# Nanobody design against a Bacteroidia thioredoxin

The site on this Bacteroidia thioredoxin posed a problem of mixed chemistry. Exposed aromatic and aliphatic side chains lay among acids and bases, so a binder had to cover greasy surface without stranding nearby charges. None of these nanobodies was made or assayed, and all structures and outcomes were computed.

Target sequence: MSKRFYRIVKSGRPILVDFYADWCIPCRLMPPVLKEVKVQYKEKVRIIKVNVDHYPDIATRYHIHNIPAVLLFHDGKIKWSGVGVQKLTDISIALKEILI

Starting nanobody: QVQLQESGGGLVQPGGSLRLSCAASGSISRFNSLGWYRQDPGKGRELVALISSGGRADYAGSVKGRFTISRDNAKNTVYLEMSSLKPEDTAVYYCNATRERGFEHGPTFWGQGTQVTVSS

Co-folded model of the target and the binder:
Amino acid sequence: MSKRFYRIVKSGRPILVDFYADWCIPCRLMPPVLKEVKVQYKEKVRIIKVNVDHYPDIATRYHIHNIPAVLLFHDGKIKWSGVGVQKLTDISIALKEILI
Amino acid sequence: QVQLQESGGGLVQPGGSLRLSCAASGSISRFNSLGWYRQDPGKGRELVALISSGGRADYAGSVKGRFTISRDNAKNTVYLEMSSLKPEDTAVYYCNATRERGFEHGPTFWGQGTQVTVSS
């Protein structure tokens, strides 16, 4: 399962990663925002979720100490990160920087 | 296919207590997250409490210290113990269950709701 994560973030298009846990109330504010991002950007971005309790090695590797958190990858490299609840505008600015 | 049914709602005086139950038609042990939401007419659903499969729980600030979520896997039931009830707790309460699907959004299930009314 962890191998699949690394393959996805290296896949050549922007990847948004939503780090969450099953008990995390603020994390539940992220799915509606990410749905709007997917509506706006469609195939130009892929969105995945990582449960930090189920994938502690991934969370540790990227220094995810607080959730929710969002990482934006492009070609396996982190291009942007947001800690806490993110708004559509925050993510859109980050995506525009790499989709130019 | 899992069905969720809430019960235990009703009319209670301010300061009173209620226990809500959410019975599942199948095993709740396969859900990653179980929770309670509440909704006033014409408004969106507000998340009240969440509990993970490991038993870790969190609460909305407005109910912290007054509400307790729990799960009983043997009875396939989720509970919400409510105490020190206030008029602003008046709402329809919905049970929610979510299953993880790898790195993708998994299926989400909702109950039909149970009314809680806090009034004199």

Numbering is sequential along each chain and follows no antibody scheme. Every swap was in the nanobody.

## 1. Ser33→Glu + Ser52→Asn

With Ser33→Glu + Ser52→Asn in place, predicted binding was far weaker than for the starting design. Ser33 in CDR1 had hydrogen-bonded to target Arg28 and the backbone of target Asp22, while Ser52 in CDR2 lay against target Asp22 and Trp23. The variant had no reliable pose. Crowding or repulsion between Glu33 and target Asp22 may have contributed. Both swaps were dropped.

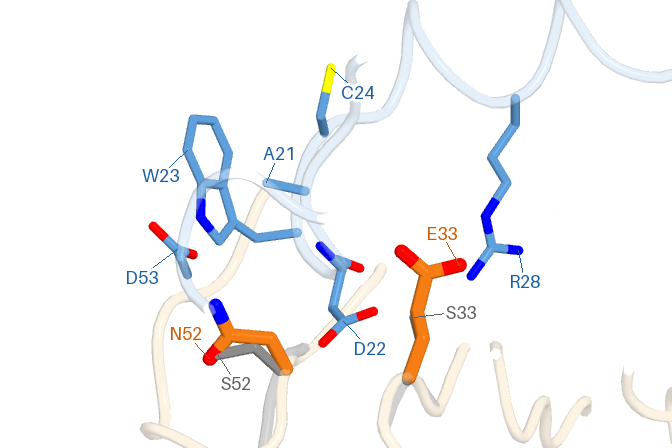
Ser33→Glu + Ser52→Asn overlaid on the earlier pose near target Asp22, Trp23 and Arg28, with old side chains gray, new ones orange and target residues blue. In every panel, a dashed line is a polar contact in that particular model; the text counts only contacts that most of the models share.

## 2. Leu50→Arg + Ser52→Arg

As long as Leu50→Arg + Ser52→Arg was included, the binder was expected to fall far short of the starting design. Leu50 in CDR2 had nestled against target Trp23, Ile25 and Arg28. No credible pose emerged, perhaps because long cationic side chains suited neither that greasy patch nor its arginine. The pair was discarded.

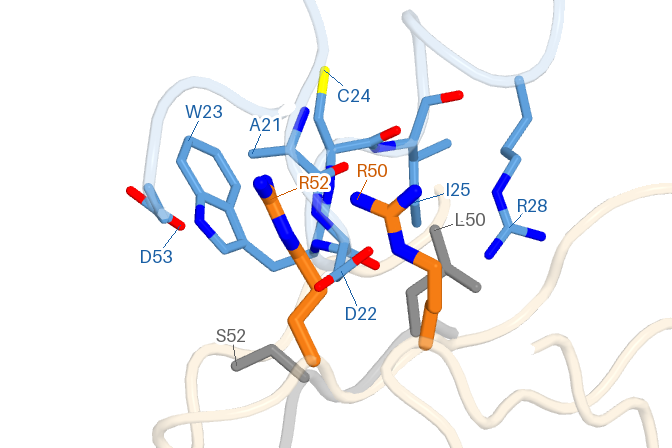
Leu50→Arg + Ser52→Arg overlaid on the earlier pose near target Trp23, Ile25 and Arg28.

## 3. His105→Tyr

According to the prediction, the His105→Tyr variant bound better than the starting design. In CDR3, His105 had only grazed target Lys49. Tyrosine packed against target Pro31 and Lys49 and hydrogen-bonded to target Asp18. Its longer ring and hydroxyl apparently satisfied both the nonpolar surface and the acid. This became the best design so far.

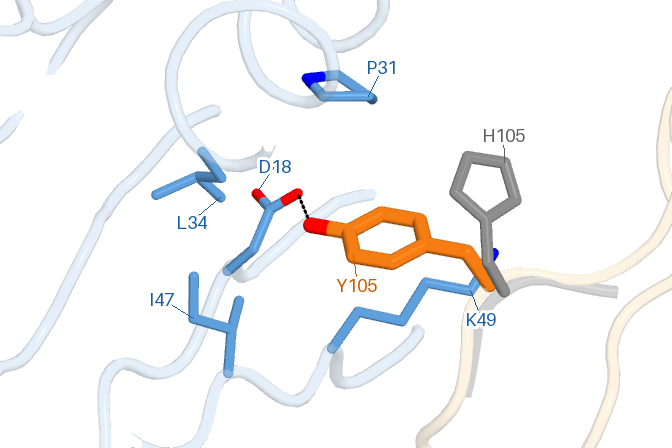
His105→Tyr beside target Asp18, Pro31 and Lys49.

## 4. Arg56→Tyr

With Arg56→Tyr in place, modelled binding was far weaker than for the best design so far. Arg56 in CDR2 had rested on target Trp23, and tyrosine left no dependable pose. A flexible cation may have suited the indole better than a rigid ring. Arginine stayed.

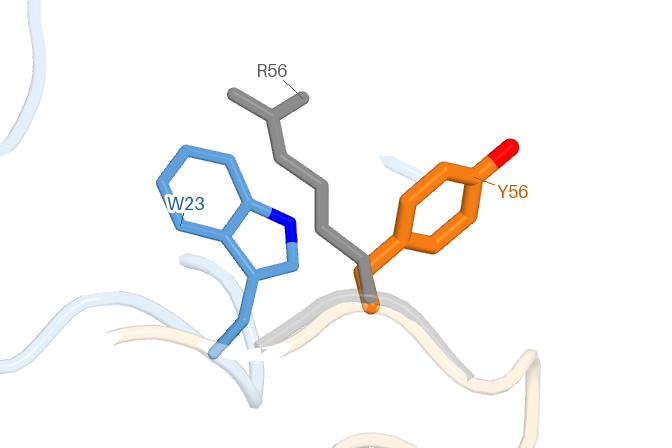
Arg56→Tyr overlaid on the earlier pose beside target Trp23.

## 5. Tyr105→Lys

With Tyr105→Lys included, the binder was predicted to underperform the best design so far. Lysine merely brushed target Lys49, a like charge, and lost tyrosine's contacts with target Asp18 and Pro31, which probably explained the drop. Elsewhere, binder Glu100 gained packing on target His54, and binder Asp58 lost it on target Trp23. Tyrosine was retained.

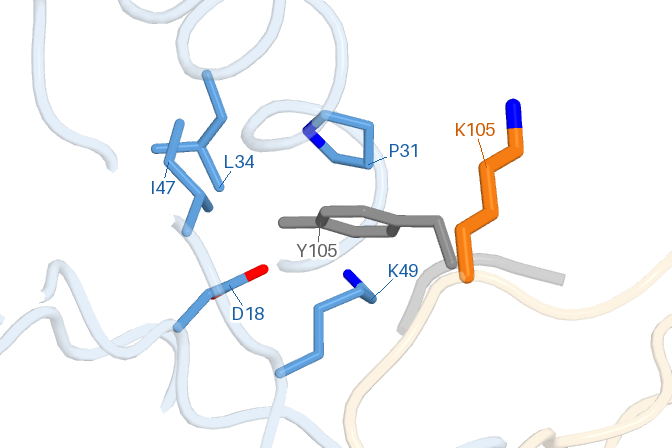
Tyr105→Lys beside target Asp18, Pro31 and Lys49.

## 6. Ala57→Phe + Asp58→Tyr

The Ala57→Phe + Asp58→Tyr variant was predicted to bind far worse than the best design so far. In CDR2, Ala57 had skimmed target Trp23, and Asp58 had packed against target Trp23 and Ile25. No trustworthy pose was found. Either new ring may have been too bulky, and neither was kept.

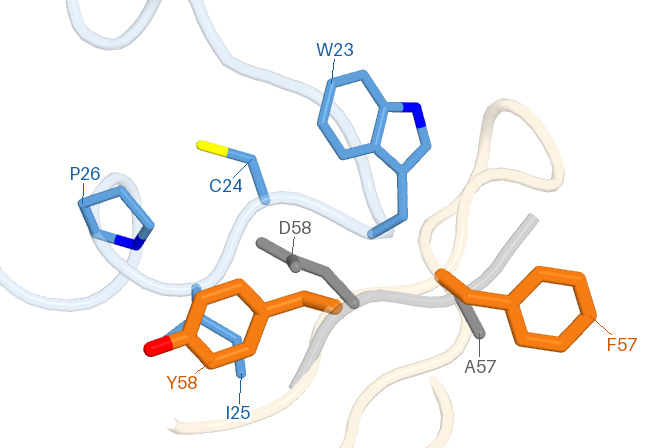
Ala57→Phe + Asp58→Tyr overlaid on the earlier pose near target Trp23 and Ile25.

## 7. Arg56→Lys + Tyr59→Leu

With Arg56→Lys + Tyr59→Leu in place, computed binding was stronger than for the best design so far. Lysine preserved the packing on target Trp23, consistent with a flexible cation suiting that ring. Leu59 in CDR2, like tyrosine, only grazed target Ile25, while binder Asp58 lost its packing on target Trp23. These contacts did not explain the gain. Both swaps were carried forward.

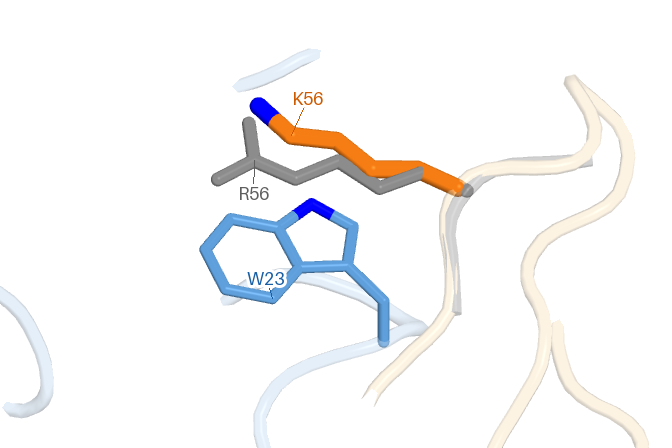
Arg56→Lys beside target Trp23.

## 8. Asp58→Gly + Arg99→Leu

As long as Asp58→Gly + Arg99→Leu was included, the binder was expected to outbind the best design so far. Asp58 had pressed on target Ile25, whereas glycine only skimmed it and target Trp23. Position 99 in CDR3 made no lasting contact either way, and binder Ser52 lost its packing on target Trp23. Removing a charge from greasy surface may have helped, though neither swap was tried alone. Both were kept.

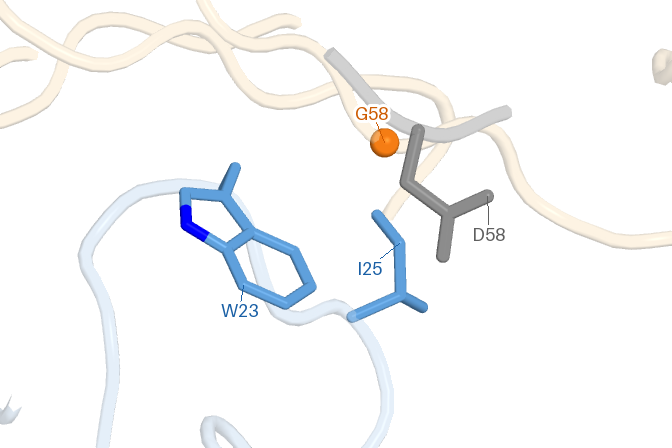
Asp58→Gly beside target Trp23 and Ile25.

## 9. Asn32→Ser + Ser53→Thr

According to the prediction, the Asn32→Ser + Ser53→Thr variant bound about as well as the best design so far. Asn32 in CDR1 and Ser53 in CDR2 had both brushed target His54, and their replacements did not. Position 32 still grazed target Asp22. Such glancing contacts seemed to matter little, and the pair was not adopted.

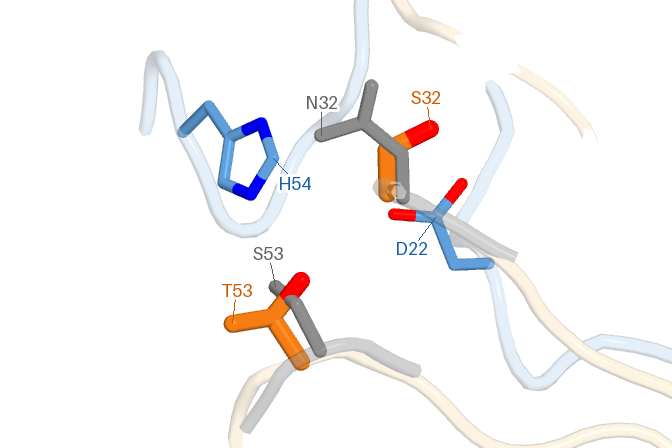
Asn32→Ser + Ser53→Thr near target Asp22 and His54.

## 10. Thr98→Val + Thr108→Glu

With Thr98→Val + Thr108→Glu in place, predicted binding roughly matched the best design so far. Of these CDR3 positions, 98 kept its light touch on target Arg28 and added one on target Lys49, while 108 remained without steady contact. Binder Asn96 gained a hydrogen bond to target Arg28, to no evident benefit. Both threonines stayed.

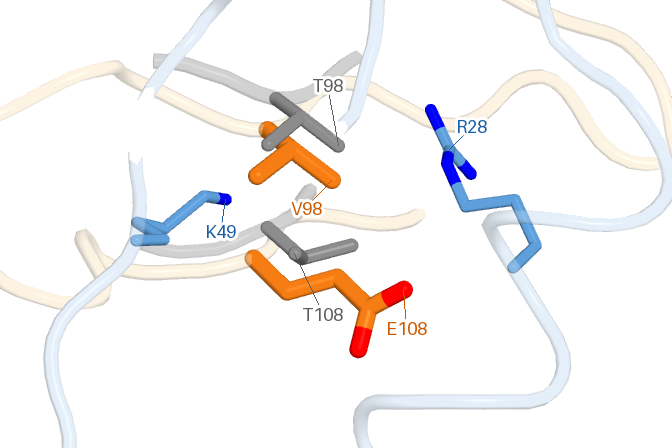
Thr98→Val + Thr108→Glu with target Arg28 and Lys49.

## 11. Ala57→Val + Glu100→Tyr

With Ala57→Val + Glu100→Tyr included, the binder was expected to track the best design so far closely. Valine, like alanine, skimmed target Trp23. Glu100 in CDR3 had hydrogen-bonded to target Asn51 and His54, but sat near the like charge of target Asp22. Tyrosine exchanged all this for packing on His54.

Binder Phe31 also packed on target His54, binder Lys56 formed a salt bridge with target Asp53, and binder Phe103 lost target Ile58. Gains and losses may have cancelled, and the pair was set aside.

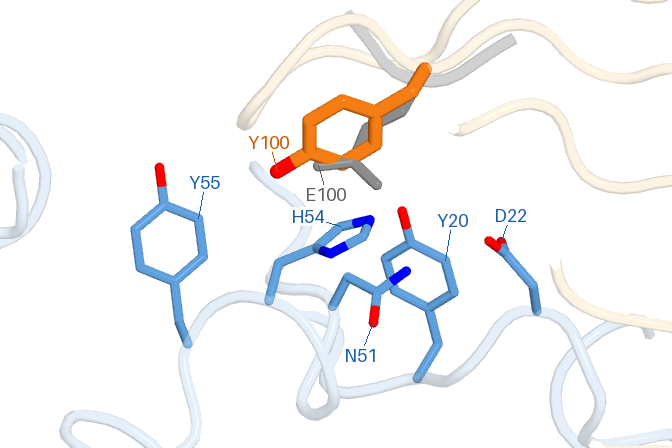
Glu100→Tyr near target Asp22, Asn51 and His54.

## 12. Asn32→Ser

The Asn32→Ser variant was predicted to bind much like the best design so far. Serine gave up asparagine's faint contacts with target Asp22 and His54, while binder Glu100 gained packing on His54. Asn32 appeared to contribute little, but was left in place.

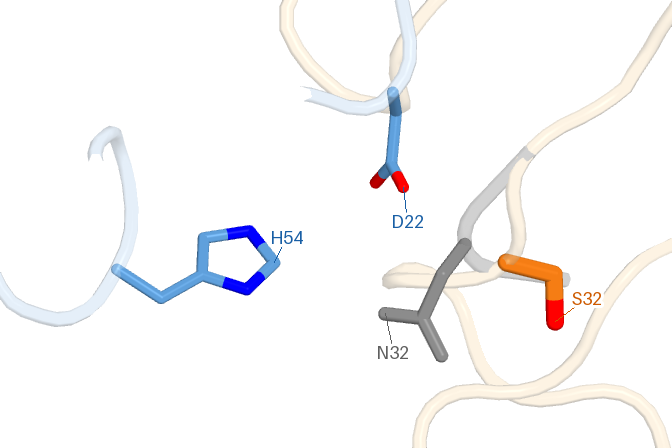
Asn32→Ser near target Asp22 and His54.

## 13. Ala57→Thr + Glu100→Asp

With Ala57→Thr + Glu100→Asp in place, modelled binding was about the same as for the best design so far. Threonine still skimmed target Trp23. The shorter acid lost glutamate's hydrogen bonds and its closeness to target Asp22, only brushing target Lys49 and His54. Binder Phe31 again packed on target His54 and binder Lys56 paired with target Asp53, possibly compensating. Neither swap was kept.

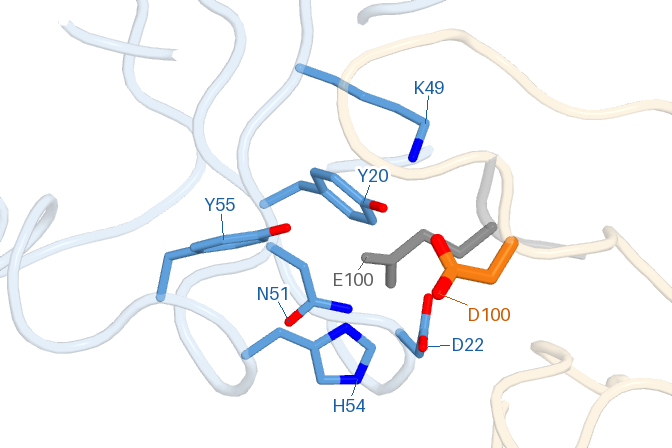
Glu100→Asp near target Asp22, Lys49, Asn51 and His54.

## 14. Phe103→Leu + Tyr105→Asn

As long as Phe103→Leu + Tyr105→Asn was included, the binder was predicted to underperform the best design so far. Phe103 in CDR3 had lain among target Arg4, Phe5, Ile48, Val50, Tyr55 and Ile58. Leucine kept the backbone hydrogen bond to target Lys49 but no longer packed on Arg4, Val50 or Ile58.

Asn105 hydrogen-bonded to target Lys49, giving up tyrosine's packing and its bond to target Asp18. Binder Ser52 regained target Trp23, but the smaller CDR3 side chains probably covered too little surface. Both rings were retained.

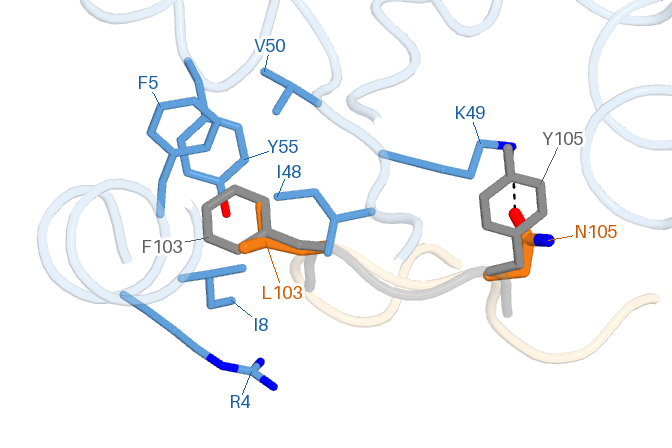
Phe103→Leu + Tyr105→Asn near target Phe5, Ile48, Lys49 and Tyr55.

## 15. Asn32→Phe + Ser52→Arg

According to the prediction, the Asn32→Phe + Ser52→Arg variant bound far worse than the best design so far. The pose shifted: Phe32 packed on target His54, and Arg52 left target Asp22 to bond with the His54 backbone. Binder Ser33 traded its hold on target Asp22 and Arg28 for packing on His54, while binder Tyr37 gained target Trp23 and Asp53. The added bulk may have dislodged the original fit, and the pair was dropped.

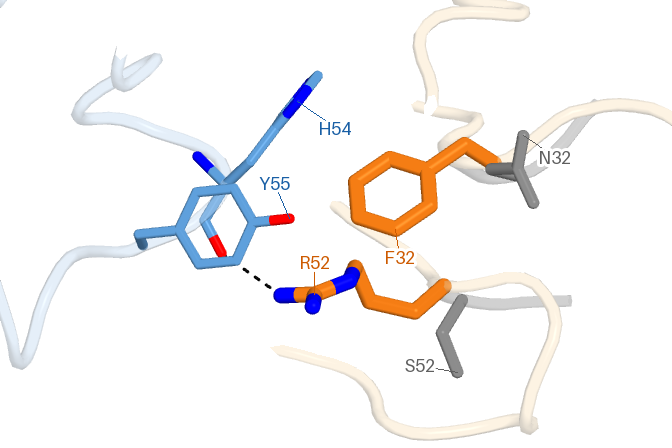
Asn32→Phe + Ser52→Arg near target His54 and Tyr55, with the old binder overlaid on the new pose.

## 16. Leu50→Ile + Gly58→Ile

With Leu50→Ile + Gly58→Ile in place, predicted binding was far weaker than for the best design so far. Both positions had faced target Trp23 and Ile25, and the variant gave no convincing pose. Altered branching at 50 or added bulk at 58 could have spoiled the fit. Both swaps were discarded.

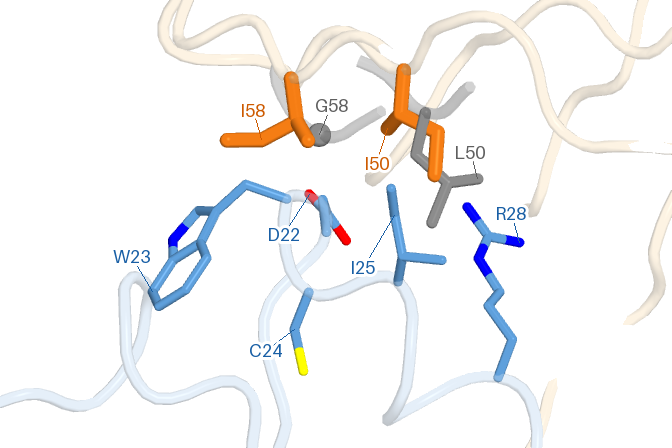
Leu50→Ile + Gly58→Ile near target Trp23, Ile25 and Arg28.

## The final design and what the target wanted

The best design overall came from trial 8 and carried Arg56→Lys + Asp58→Gly + Tyr59→Leu + Arg99→Leu + His105→Tyr. It was predicted to bind far better than the start, with a confidently modelled interface.

Final nanobody: QVQLQESGGGLVQPGGSLRLSCAASGSISRFNSLGWYRQDPGKGRELVALISSGGKAGLAGSVKGRFTISRDNAKNTVYLEMSSLKPEDTAVYYCNATLERGFEYGPTFWGQGTQVTVSS

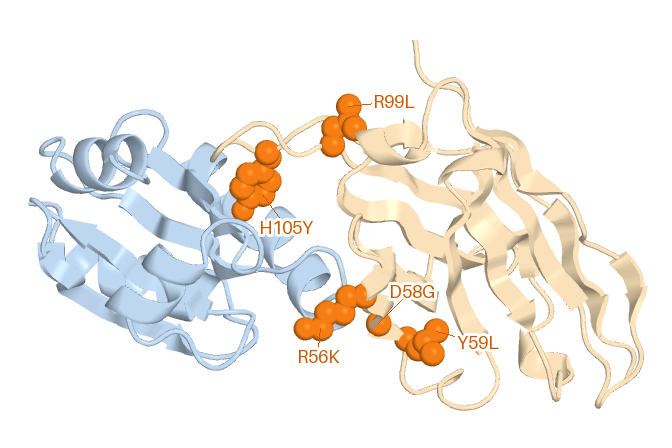
The final complex, with the target pale blue, the binder pale orange and side chains that differ from the start as orange spheres.

In CDR3, the predictions favored aromatic rings: Phe103 on the patch around target Phe5, Ile48 and Tyr55, and Tyr105 reaching target Asp18, Pro31 and Lys49. Binder Glu104, never varied, formed a salt bridge with target Arg46, having begun beside target Arg4. Binder positions 57 and 100 tolerated some variation.

Around target Asp22, Trp23, Ile25 and Arg28, the predictions favored small residues at binder positions 33, 52 and 58, leucine at 50 and a flexible cation at 56. Framework Tyr37 and Leu47 also held target Arg28. They disfavored tyrosine at 56, lysine at 105 and, on the evidence of paired swaps only, shrinking the CDR3 rings or adding bulk at 33, 52 and 58.